An arginine projecting from a helix marked this site on 8-oxo-dGTP diphosphatase from Bacteriovoracales. A glutamate lay one turn away, and beside the helix ran strands bearing aromatic and polar side chains. The binder was an antibody Fv. All structures and outcomes described here were predicted by a structural model, and none was verified by experiment.

Target sequence: MEISIVIPYRIEEDGIVLFGQKRQEDGPLDGKFEFPGGKIEDGESCEEAARREFLEEVGSELNKISLFTHLSFKYPDRSVFLYVYVTDYIESMNLIAQKISFENAQNEVEELNIPDANKTIIMRLVEHFLRESKYNE

Starting design: VH: QVQLVQSGAEVKKPGASVKVSCKASGYSFLYYNINWMRQAPGQGLEWMGWIDPLTGGTTYADKFQGRVTFTLDTSISTAYMELSRLRSDDTAVYYCARLPQDLPSLKSYWGQGTLVTVSS VL: DVVMTQSPLSLPVTLGQPASISCRSSQSLVRLDGYSLLHWYLQKPGQSPQLLIYLASKRASGVPDRFSGSGSGTDFTLKISRVEAEDVGVYYCMQDLRNLPTFGQGTKLEIK

Modelled complex:
Amino acid sequence: MEISIVIPYRIEEDGIVLFGQKRQEDGPLDGKFEFPGGKIEDGESCEEAARREFLEEVGSELNKISLFTHLSFKYPDRSVFLYVYVTDYIESMNLIAQKISFENAQNEVEELNIPDANKTIIMRLVEHFLRESKYNE
Amino acid sequence: QVQLVQSGAEVKKPGASVKVSCKASGYSFLYYNINWMRQAPGQGLEWMGWIDPLTGGTTYADKFQGRVTFTLDTSISTAYMELSRLRSDDTAVYYCARLPQDLPSLKSYWGQGTLVTVSS
Amino acid sequence: DVVMTQSPLSLPVTLGQPASISCRSSQSLVRLDGYSLLHWYLQKPGQSPQLLIYLASKRASGVPDRFSGSGSGTDFTLKISRVEAEDVGVYYCMQDLRNLPTFGQGTKLEIK
Repeated sequence: MEISIVIPYRIEEDGIVLFGQKRQEDGPLDGKFEFPGGKIEDGESCEEAARREFLEEVGSELNKISLFTHLSFKYPDRSVFLYVYVTDYIESMNLIAQKISFENAQNEVEELNIPDANKTIIMRLVEHFLRESKYNE
Repeated sequence: QVQLVQSGAEVKKPGASVKVSCKASGYSFLYYNINWMRQAPGQGLEWMGWIDPLTGGTTYADKFQGRVTFTLDTSISTAYMELSRLRSDDTAVYYCARLPQDLPSLKSYWGQGTLVTVSS
Repeated sequence: DVVMTQSPLSLPVTLGQPASISCRSSQSLVRLDGYSLLHWYLQKPGQSPQLLIYLASKRASGVPDRFSGSGSGTDFTLKISRVEAEDVGVYYCMQDLRNLPTFGQGTKLEIK
């Protein structure tokens, strides 16, 4: 199963702000945090899927997106291949912010009620931007 | 700095098992797979499989399925590879490694290797 | 399994001259994002393998620019523009499409 997602972000001095959506429904499922994305369709590139799912779910067209990483996860019944794009957040996207501090990232991420794949993505993003900060000194 | 430090050389008899450790430091251990490779004397590199430290999930190369087991001790950032029913052609240097992840991974990190000698 | 075939298996080179190593895969290594999942390693004598090139053409951090990679799909090339003494060792191509790595046989580069 092939999936594309897009993570809008902003860097702050002490952390990274990631942007996504929470389910807003009548009932007990409200509030679960998720990144925009979905399955890649036949004949579609992973970037095309990322842009299509973002437009469908968020209502915004994307300008520049960059492939951040590719992940594979093995579940008992299948393997999932995840293409993770990043883009700068713009206010017109109107998404929910989730800040992760650089100093306490592991504890903060472990406390989030999100899938393991998303925890891995967030921690790899944190470590990437810490490395980028080191290079810019 | 990222380091993978392996346990020392082993001498084993055919039919025995060997367990090689790989202690990681300098990065967030749970969020990157540990791959295991081996290299017989004078031969090329051979992939044995990987373990995902976050989930405990494993994949083994077909050649080693049923003889190799990967385990973890996440409290000390350590991965283990155990190879059972050893044969003389299992004599090799065994490596743990963090292989390239896609962008933005710019490096791959390998342990120093562990020589396992299987002889009667 | 994806089979990786290197040539030549032995490569004697004069210092300061170019070198070229070929790697061919039994199937396309192109992923849905357009990258070819082909990487090059150097194993210097007595050392663990070290990454030179990832995603067919991107140099790993700290790798000199005399190393370059090219190709896509099934045919890949590693080039060294001017061979230096420290380039001696065995070069491996590796694919990791679908996170199931396989290595080429290796190419031993030696100074004549």

Numbering is sequential along each chain. Binder residues are labelled heavy or light, and all others belong to the target.

At the start, the arginine, R124, was met by heavy Y31, heavy Y32 and heavy Q101, while the glutamate, E127, formed hydrogen bonds with heavy S28 and heavy Y32. CDR-H3 covered the strand from F68 to H70, CDR-H2 reached D116 and K74, and the light chain lay around E2 and Y83. Each candidate was compared with the incumbent, the best design up to that point.

## Candidate 1: heavy 102 and 104

Changing heavy D to H at position 102 and heavy P to I at position 104 gave a far poorer predicted binder. Heavy D102 had rested against T69 and H70, hydrogen bonding to the H70 backbone, and heavy P104 had leaned on F68 and H128. The candidate could not be placed reliably on the target. Losing both a hydrogen bond acceptor and a rigid proline may have unsettled CDR-H3.

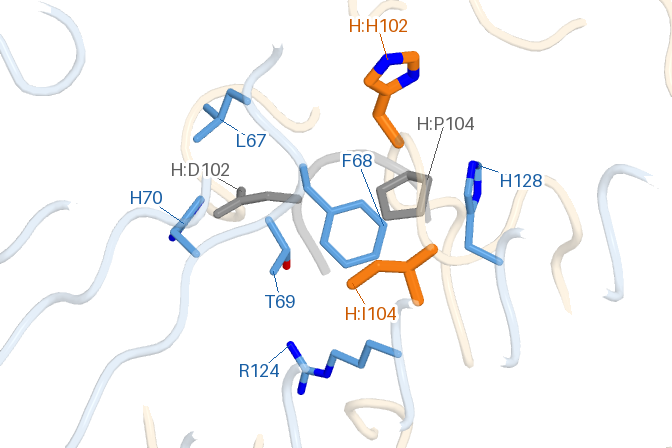
Heavy D to H at position 102 and P to I at position 104, with old side chains in gray, new ones in orange, and target residues including F68, H70 and H128 in blue. Dashes in these pictures mark polar contacts in a single prediction; the discussion ignores those that don't recur across predictions.

## Candidate 2: heavy 103 and light 99

With heavy L to F at position 103 and light N to S at position 99, computed binding went down. The leucine had only grazed L67, F68 and T69, whereas the phenylalanine settled against L67 and F68. The serine kept the asparagine's hydrogen bond to S72. These contacts did not explain the decline.

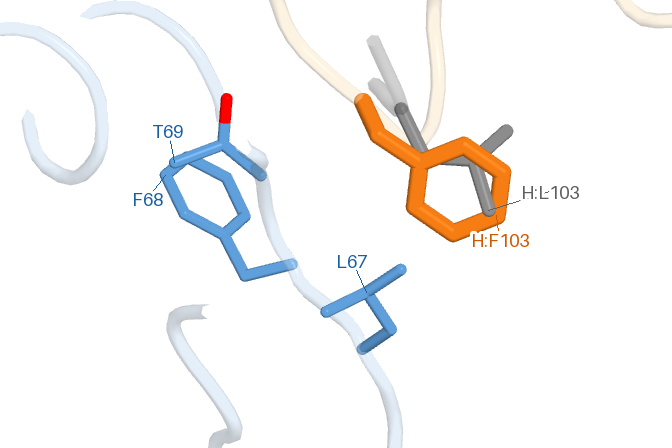
Heavy L to F at position 103, beside target L67, F68 and T69.

## Candidate 3: heavy 31 and 54

Heavy Y to P at position 31, together with heavy L to F at position 54, was predicted to be severely damaging. The tyrosine had lain across K119, T120 and M123, its backbone hydrogen bonded to R124, and the leucine had touched D116. No dependable complex emerged afterwards. Proline removed a broad ring and restricted the backbone, a plausible cause, although the bulkier phenylalanine may have contributed.

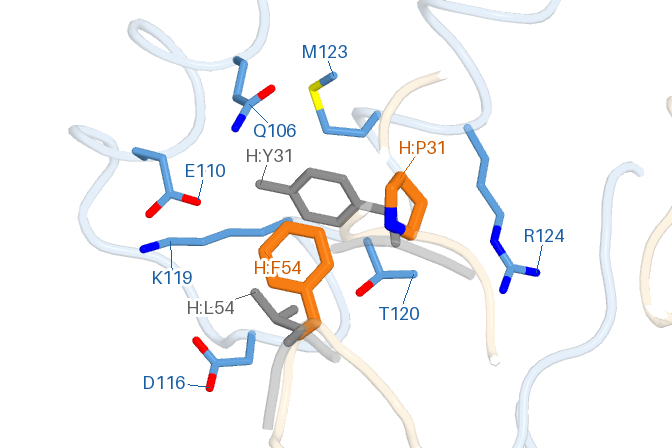
Heavy Y to P at position 31 and L to F at position 54, near target D116, K119, T120, M123 and R124.

## Candidate 4: light 35

Light Y to N at position 35 was predicted to be tolerated, but brought no clear gain and was not kept. This CDR-L1 tyrosine had no consistent partner on the target, and the asparagine merely brushed L67. The ring probably contributed little to the interface.

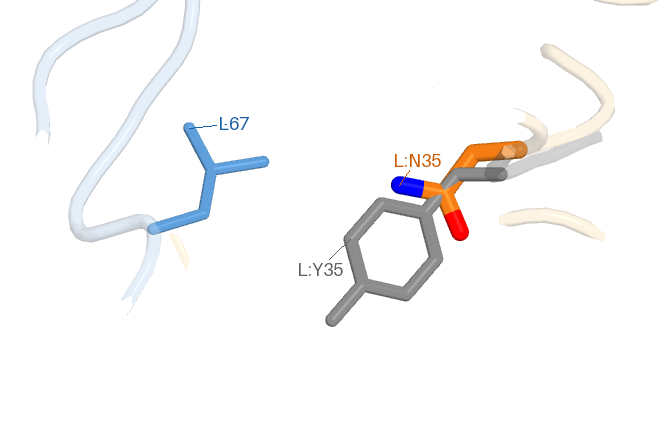
Light Y to N at position 35, with target L67.

## Candidate 5: heavy 57 and 101

The calculation favored heavy G to D at position 57 combined with heavy Q to D at position 101, and this candidate became the incumbent. Where the glycine had made no lasting contact, heavy D57 rested against K74. Heavy D101 gave up the glutamine's hydrogen bond to R124 and only skimmed T69, H70 and R124.

Elsewhere, the heavy T58 backbone bonded to K74, heavy T55 met F73 and heavy Y31 reached Q106, while light D33 left Y83. Negative charge near a lysine and an arginine may have helped even without salt bridges, but neither change was tested alone.

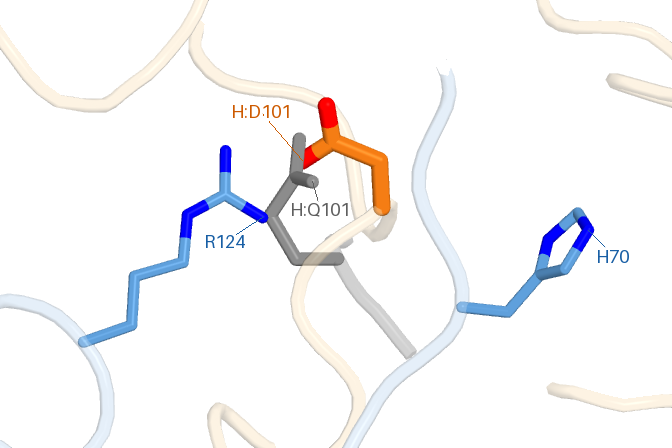
Heavy Q to D at position 101, near target H70 and R124.

## Candidate 6: heavy 32

Computed binding fell sharply with heavy Y to L at position 32. The tyrosine had pressed against R124 and E127 and hydrogen bonded to E127. With leucine, the model found no convincing binding arrangement. Leucine has neither a flat ring nor a hydroxyl, which suggested that hydrophobic bulk alone was not enough at this CDR-H1 position.

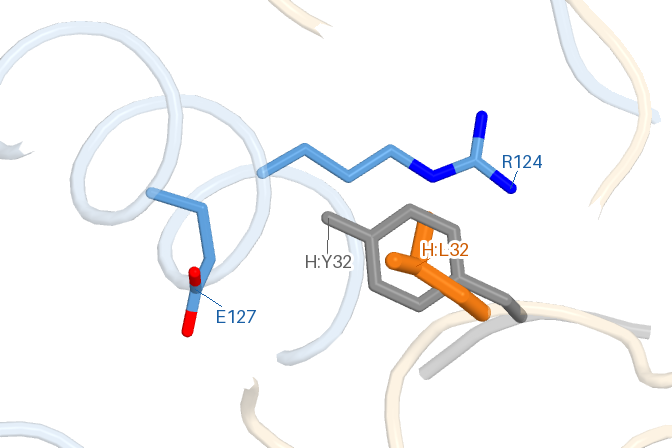
Heavy Y to L at position 32, beside target R124 and E127.

## Candidate 7: heavy 54 and 101

Heavy L to N at position 54 and heavy D to E at position 101 made a poorer predicted binder. The asparagine replaced the leucine's contact with D116 by hydrogen bonds to the D116 backbone and to T120. The longer glutamate reached R124 in a salt bridge.

Although light D33 regained Y83, heavy D57 lost K74, and light L32 lost its contact and backbone hydrogen bond with C46. Polar groups must shed water to pair up, and the new bonds perhaps failed to repay that cost and the losses elsewhere.

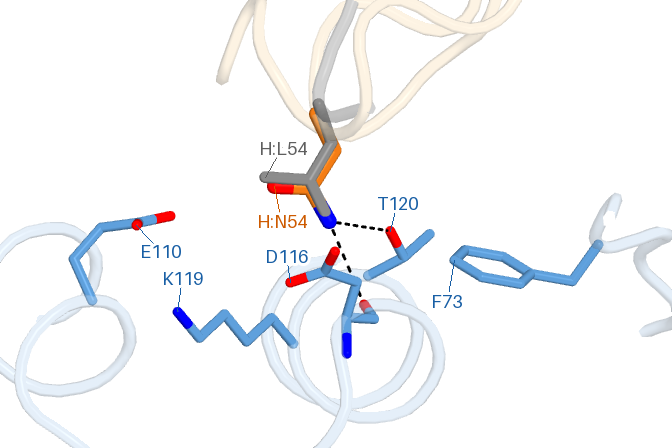
Heavy L to N at position 54, among target residues including F73, D116 and T120.

## Candidate 8: light 31

Light R to K at position 31 was predicted to be advantageous and was carried forward. The arginine had lain against H70 and Y83. The lysine instead formed a salt bridge with E2 and sat against C46, with a hydrogen bond between their backbones.

The effects spread: heavy D102 gained F68 and a salt bridge with R131, and light L37 met H70, while contacts with K119, H128 and I40 were lost. Lysine's compact charged tip may have suited E2 and allowed the Fv to seat differently.

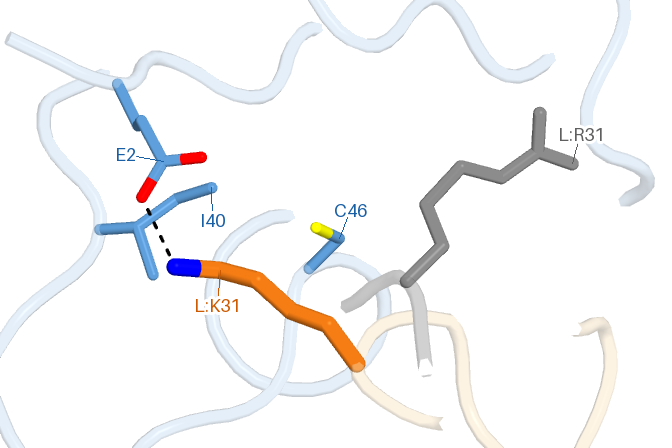
Light R to K at position 31, with target E2, I40 and C46 and the old binder superimposed on the new pose.

## Candidate 9: heavy 27 and light 37

Pairing heavy Y to F at position 27 with light L to V at position 37 was strongly disfavored by the calculation. Either ring at heavy 27 only grazed E127, but the shorter valine kept little of the leucine's contact with H70. Light D96 also lost its hydrogen bond to H70, and the light R98 backbone its bond to S72. A loosened hold on this strand may have outweighed gains at E110, K119 and Y85, though the missing hydroxyl at heavy 27 could also have mattered.

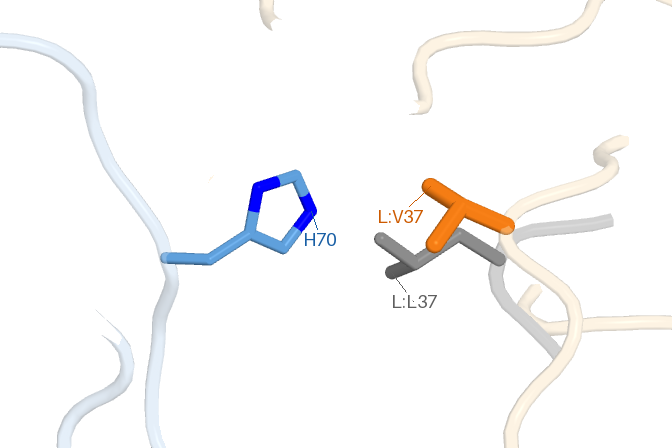
Light L to V at position 37, next to target H70.

## Candidate 10: light 33

Light D to N at position 33 left computed binding about level, so the incumbent stayed. The aspartate had hydrogen bonded to S45 while sitting against the similarly charged E47. Asparagine removed that repulsion but touched S45 without the bond, and the two effects may have cancelled.

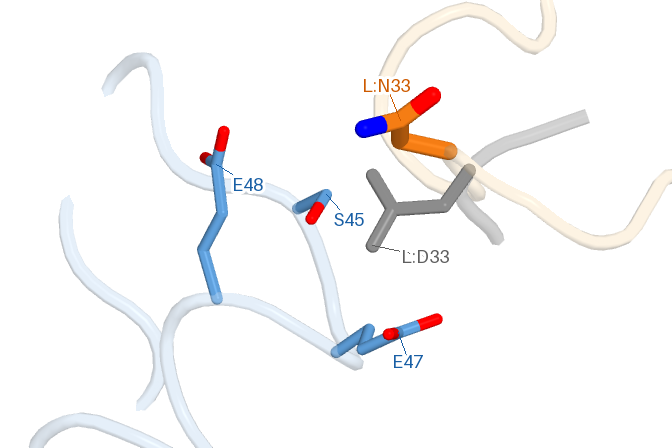
Light D to N at position 33, near target S45, E47 and E48.

## Candidate 11: heavy 33 and 52

Computed binding went up with heavy N to E at position 33 and heavy D to N at position 52, and both changes entered the incumbent. Direct contacts remained faint: heavy 33 brushed R124 before and after, adding S72, and heavy 52 stayed at the edge of F73.

Heavy Y31 regained K119, and heavy D102 and heavy P104 closed on H128, while light L37 and light D96 left H70. Moving a negative charge toward R124 may have helped, but the contacts offered no firm explanation.

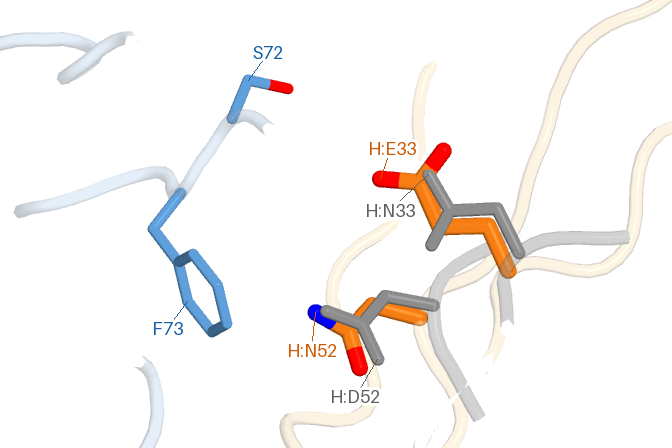
Heavy N to E at position 33 and D to N at position 52, with target S72 and F73.

## Candidate 12: heavy 32

Heavy Y to E at position 32 produced a much poorer predicted binder. The glutamate made a salt bridge with R124, but put a negative charge beside E127, where the tyrosine had offered a hydrogen bond. Taken with the earlier leucine, this suggested that the position needed to satisfy both helix residues at once, as a ring tipped with a hydroxyl could.

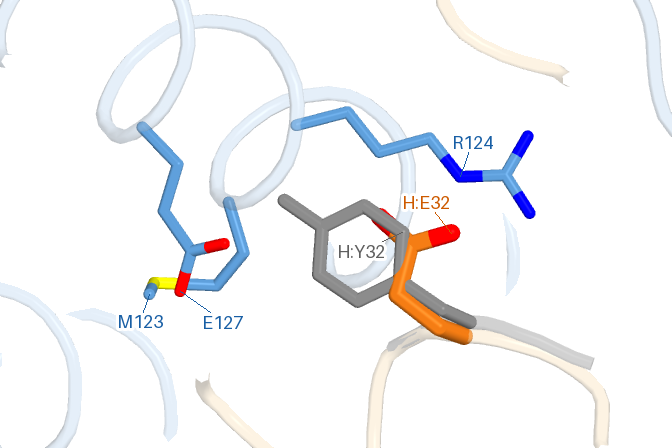
Heavy Y to E at position 32, beside target M123, R124 and E127.

## Candidate 13: heavy 102 and light 31

The calculation disfavored heavy D to Y at position 102 together with light K to R at position 31. The aspartate had nestled against F68 and H128, hydrogen bonding to the latter, whereas the tyrosine only skimmed L67, F68 and H70. The restored arginine touched Y83, as the lysine by then did, but lacked its salt bridge with E2. Either lost polar interaction could have accounted for the decline.

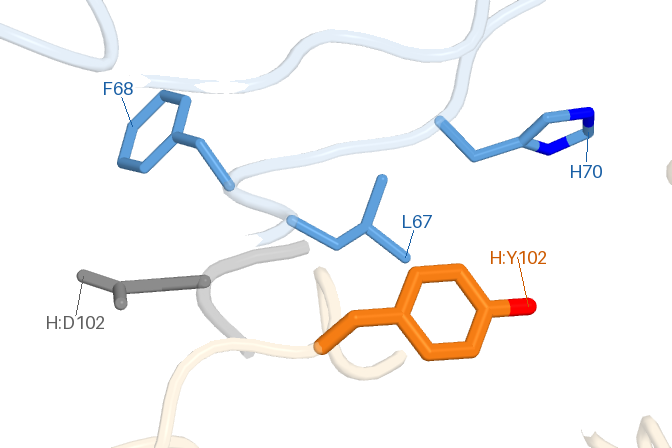
Heavy D to Y at position 102, with target L67, F68 and H70 and the old binder superimposed on the new pose.

## Candidate 14: heavy 54 and 102

Heavy L to D at position 54 with heavy D to Y at position 102 sent computed binding steeply down. This time the tyrosine lay against L67, F68 and H70 and hydrogen bonded to H70, though the bond to H128 was again absent. Heavy D54 made only glancing contact with T120, and both it and heavy T55 were out of touch with D116. Repulsion between heavy D54 and target D116 was a plausible contributor, but was not isolated.

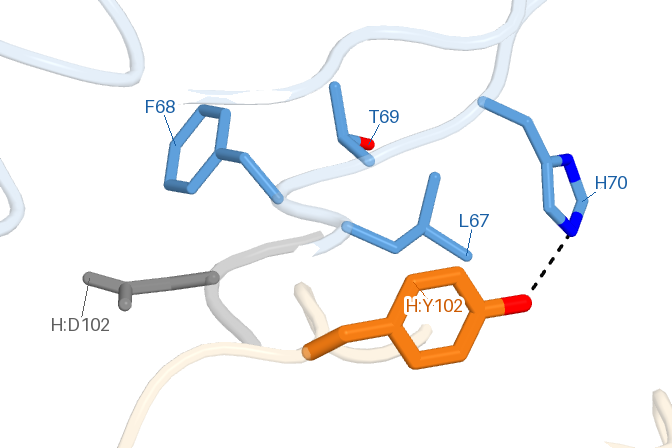
Heavy D to Y at position 102, along target L67, F68, T69 and H70, with the old binder overlaid on the new pose.

## Candidate 15: heavy 104

Heavy P to A at position 104 was predicted to be tolerated, without displacing the incumbent. Alanine retained only a trace of the proline's contact with F68 and H128. Among other shifts, heavy E33 gained a salt bridge with R124, which may have compensated. In this background, the proline ring appeared dispensable.

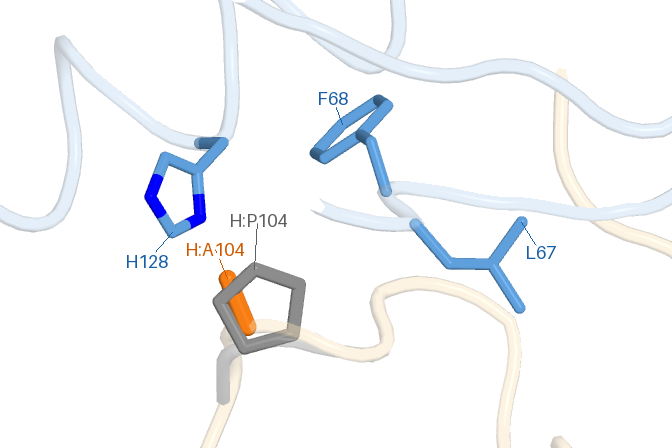
Heavy P to A at position 104, near target L67, F68 and H128.

## The final design

Candidate 11 was the best overall and a far better predicted binder than the start. Its heavy chain carried N to E at position 33, D to N at position 52, G to D at position 57 and Q to D at position 101. Its light chain carried R to K at position 31.

Final sequence: VH: QVQLVQSGAEVKKPGASVKVSCKASGYSFLYYEINWMRQAPGQGLEWMGWINPLTGDTTYADKFQGRVTFTLDTSISTAYMELSRLRSDDTAVYYCARLPDDLPSLKSYWGQGTLVTVSS VL: DVVMTQSPLSLPVTLGQPASISCRSSQSLVKLDGYSLLHWYLQKPGQSPQLLIYLASKRASGVPDRFSGSGSGTDFTLKISRVEAEDVGVYYCMQDLRNLPTFGQGTKLEIK

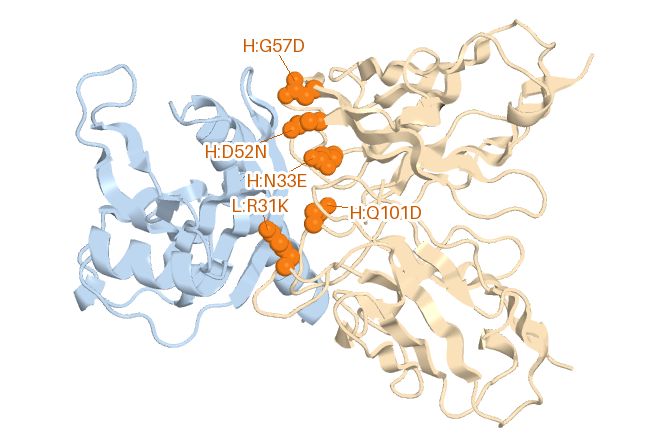
The final complex, with the target in pale blue, the binder in pale orange and side chains that differ from the start as orange spheres.

## What the predictions favored

In the confidently modelled final interface, CDR-H1 held the helix: heavy Y31 spanned K119 to R124, and heavy S28 and heavy Y32 bonded to E127. Single changes gave the clearest preferences, namely tyrosine over leucine or glutamate at heavy 32, and lysine over arginine at light 31, facing E2.

Paired changes supported acidic residues at heavy 33, 57 and 101, near R124 and K74, along with asparagine at heavy 52. They also argued, less directly, for keeping leucine at heavy 54 against D116, a small polar aspartate at heavy 102 beside H128, and leucines at heavy 103 and light 37. Light 33, light 35 and heavy 104 each allowed some latitude.

The predictions argued against removing the tyrosines at heavy 31 and 32, adding acids beside E127 or D116, and putting aromatic rings at heavy 102 or 103. They did not reliably reward a new salt bridge or hydrogen bond when established contacts were lost in exchange.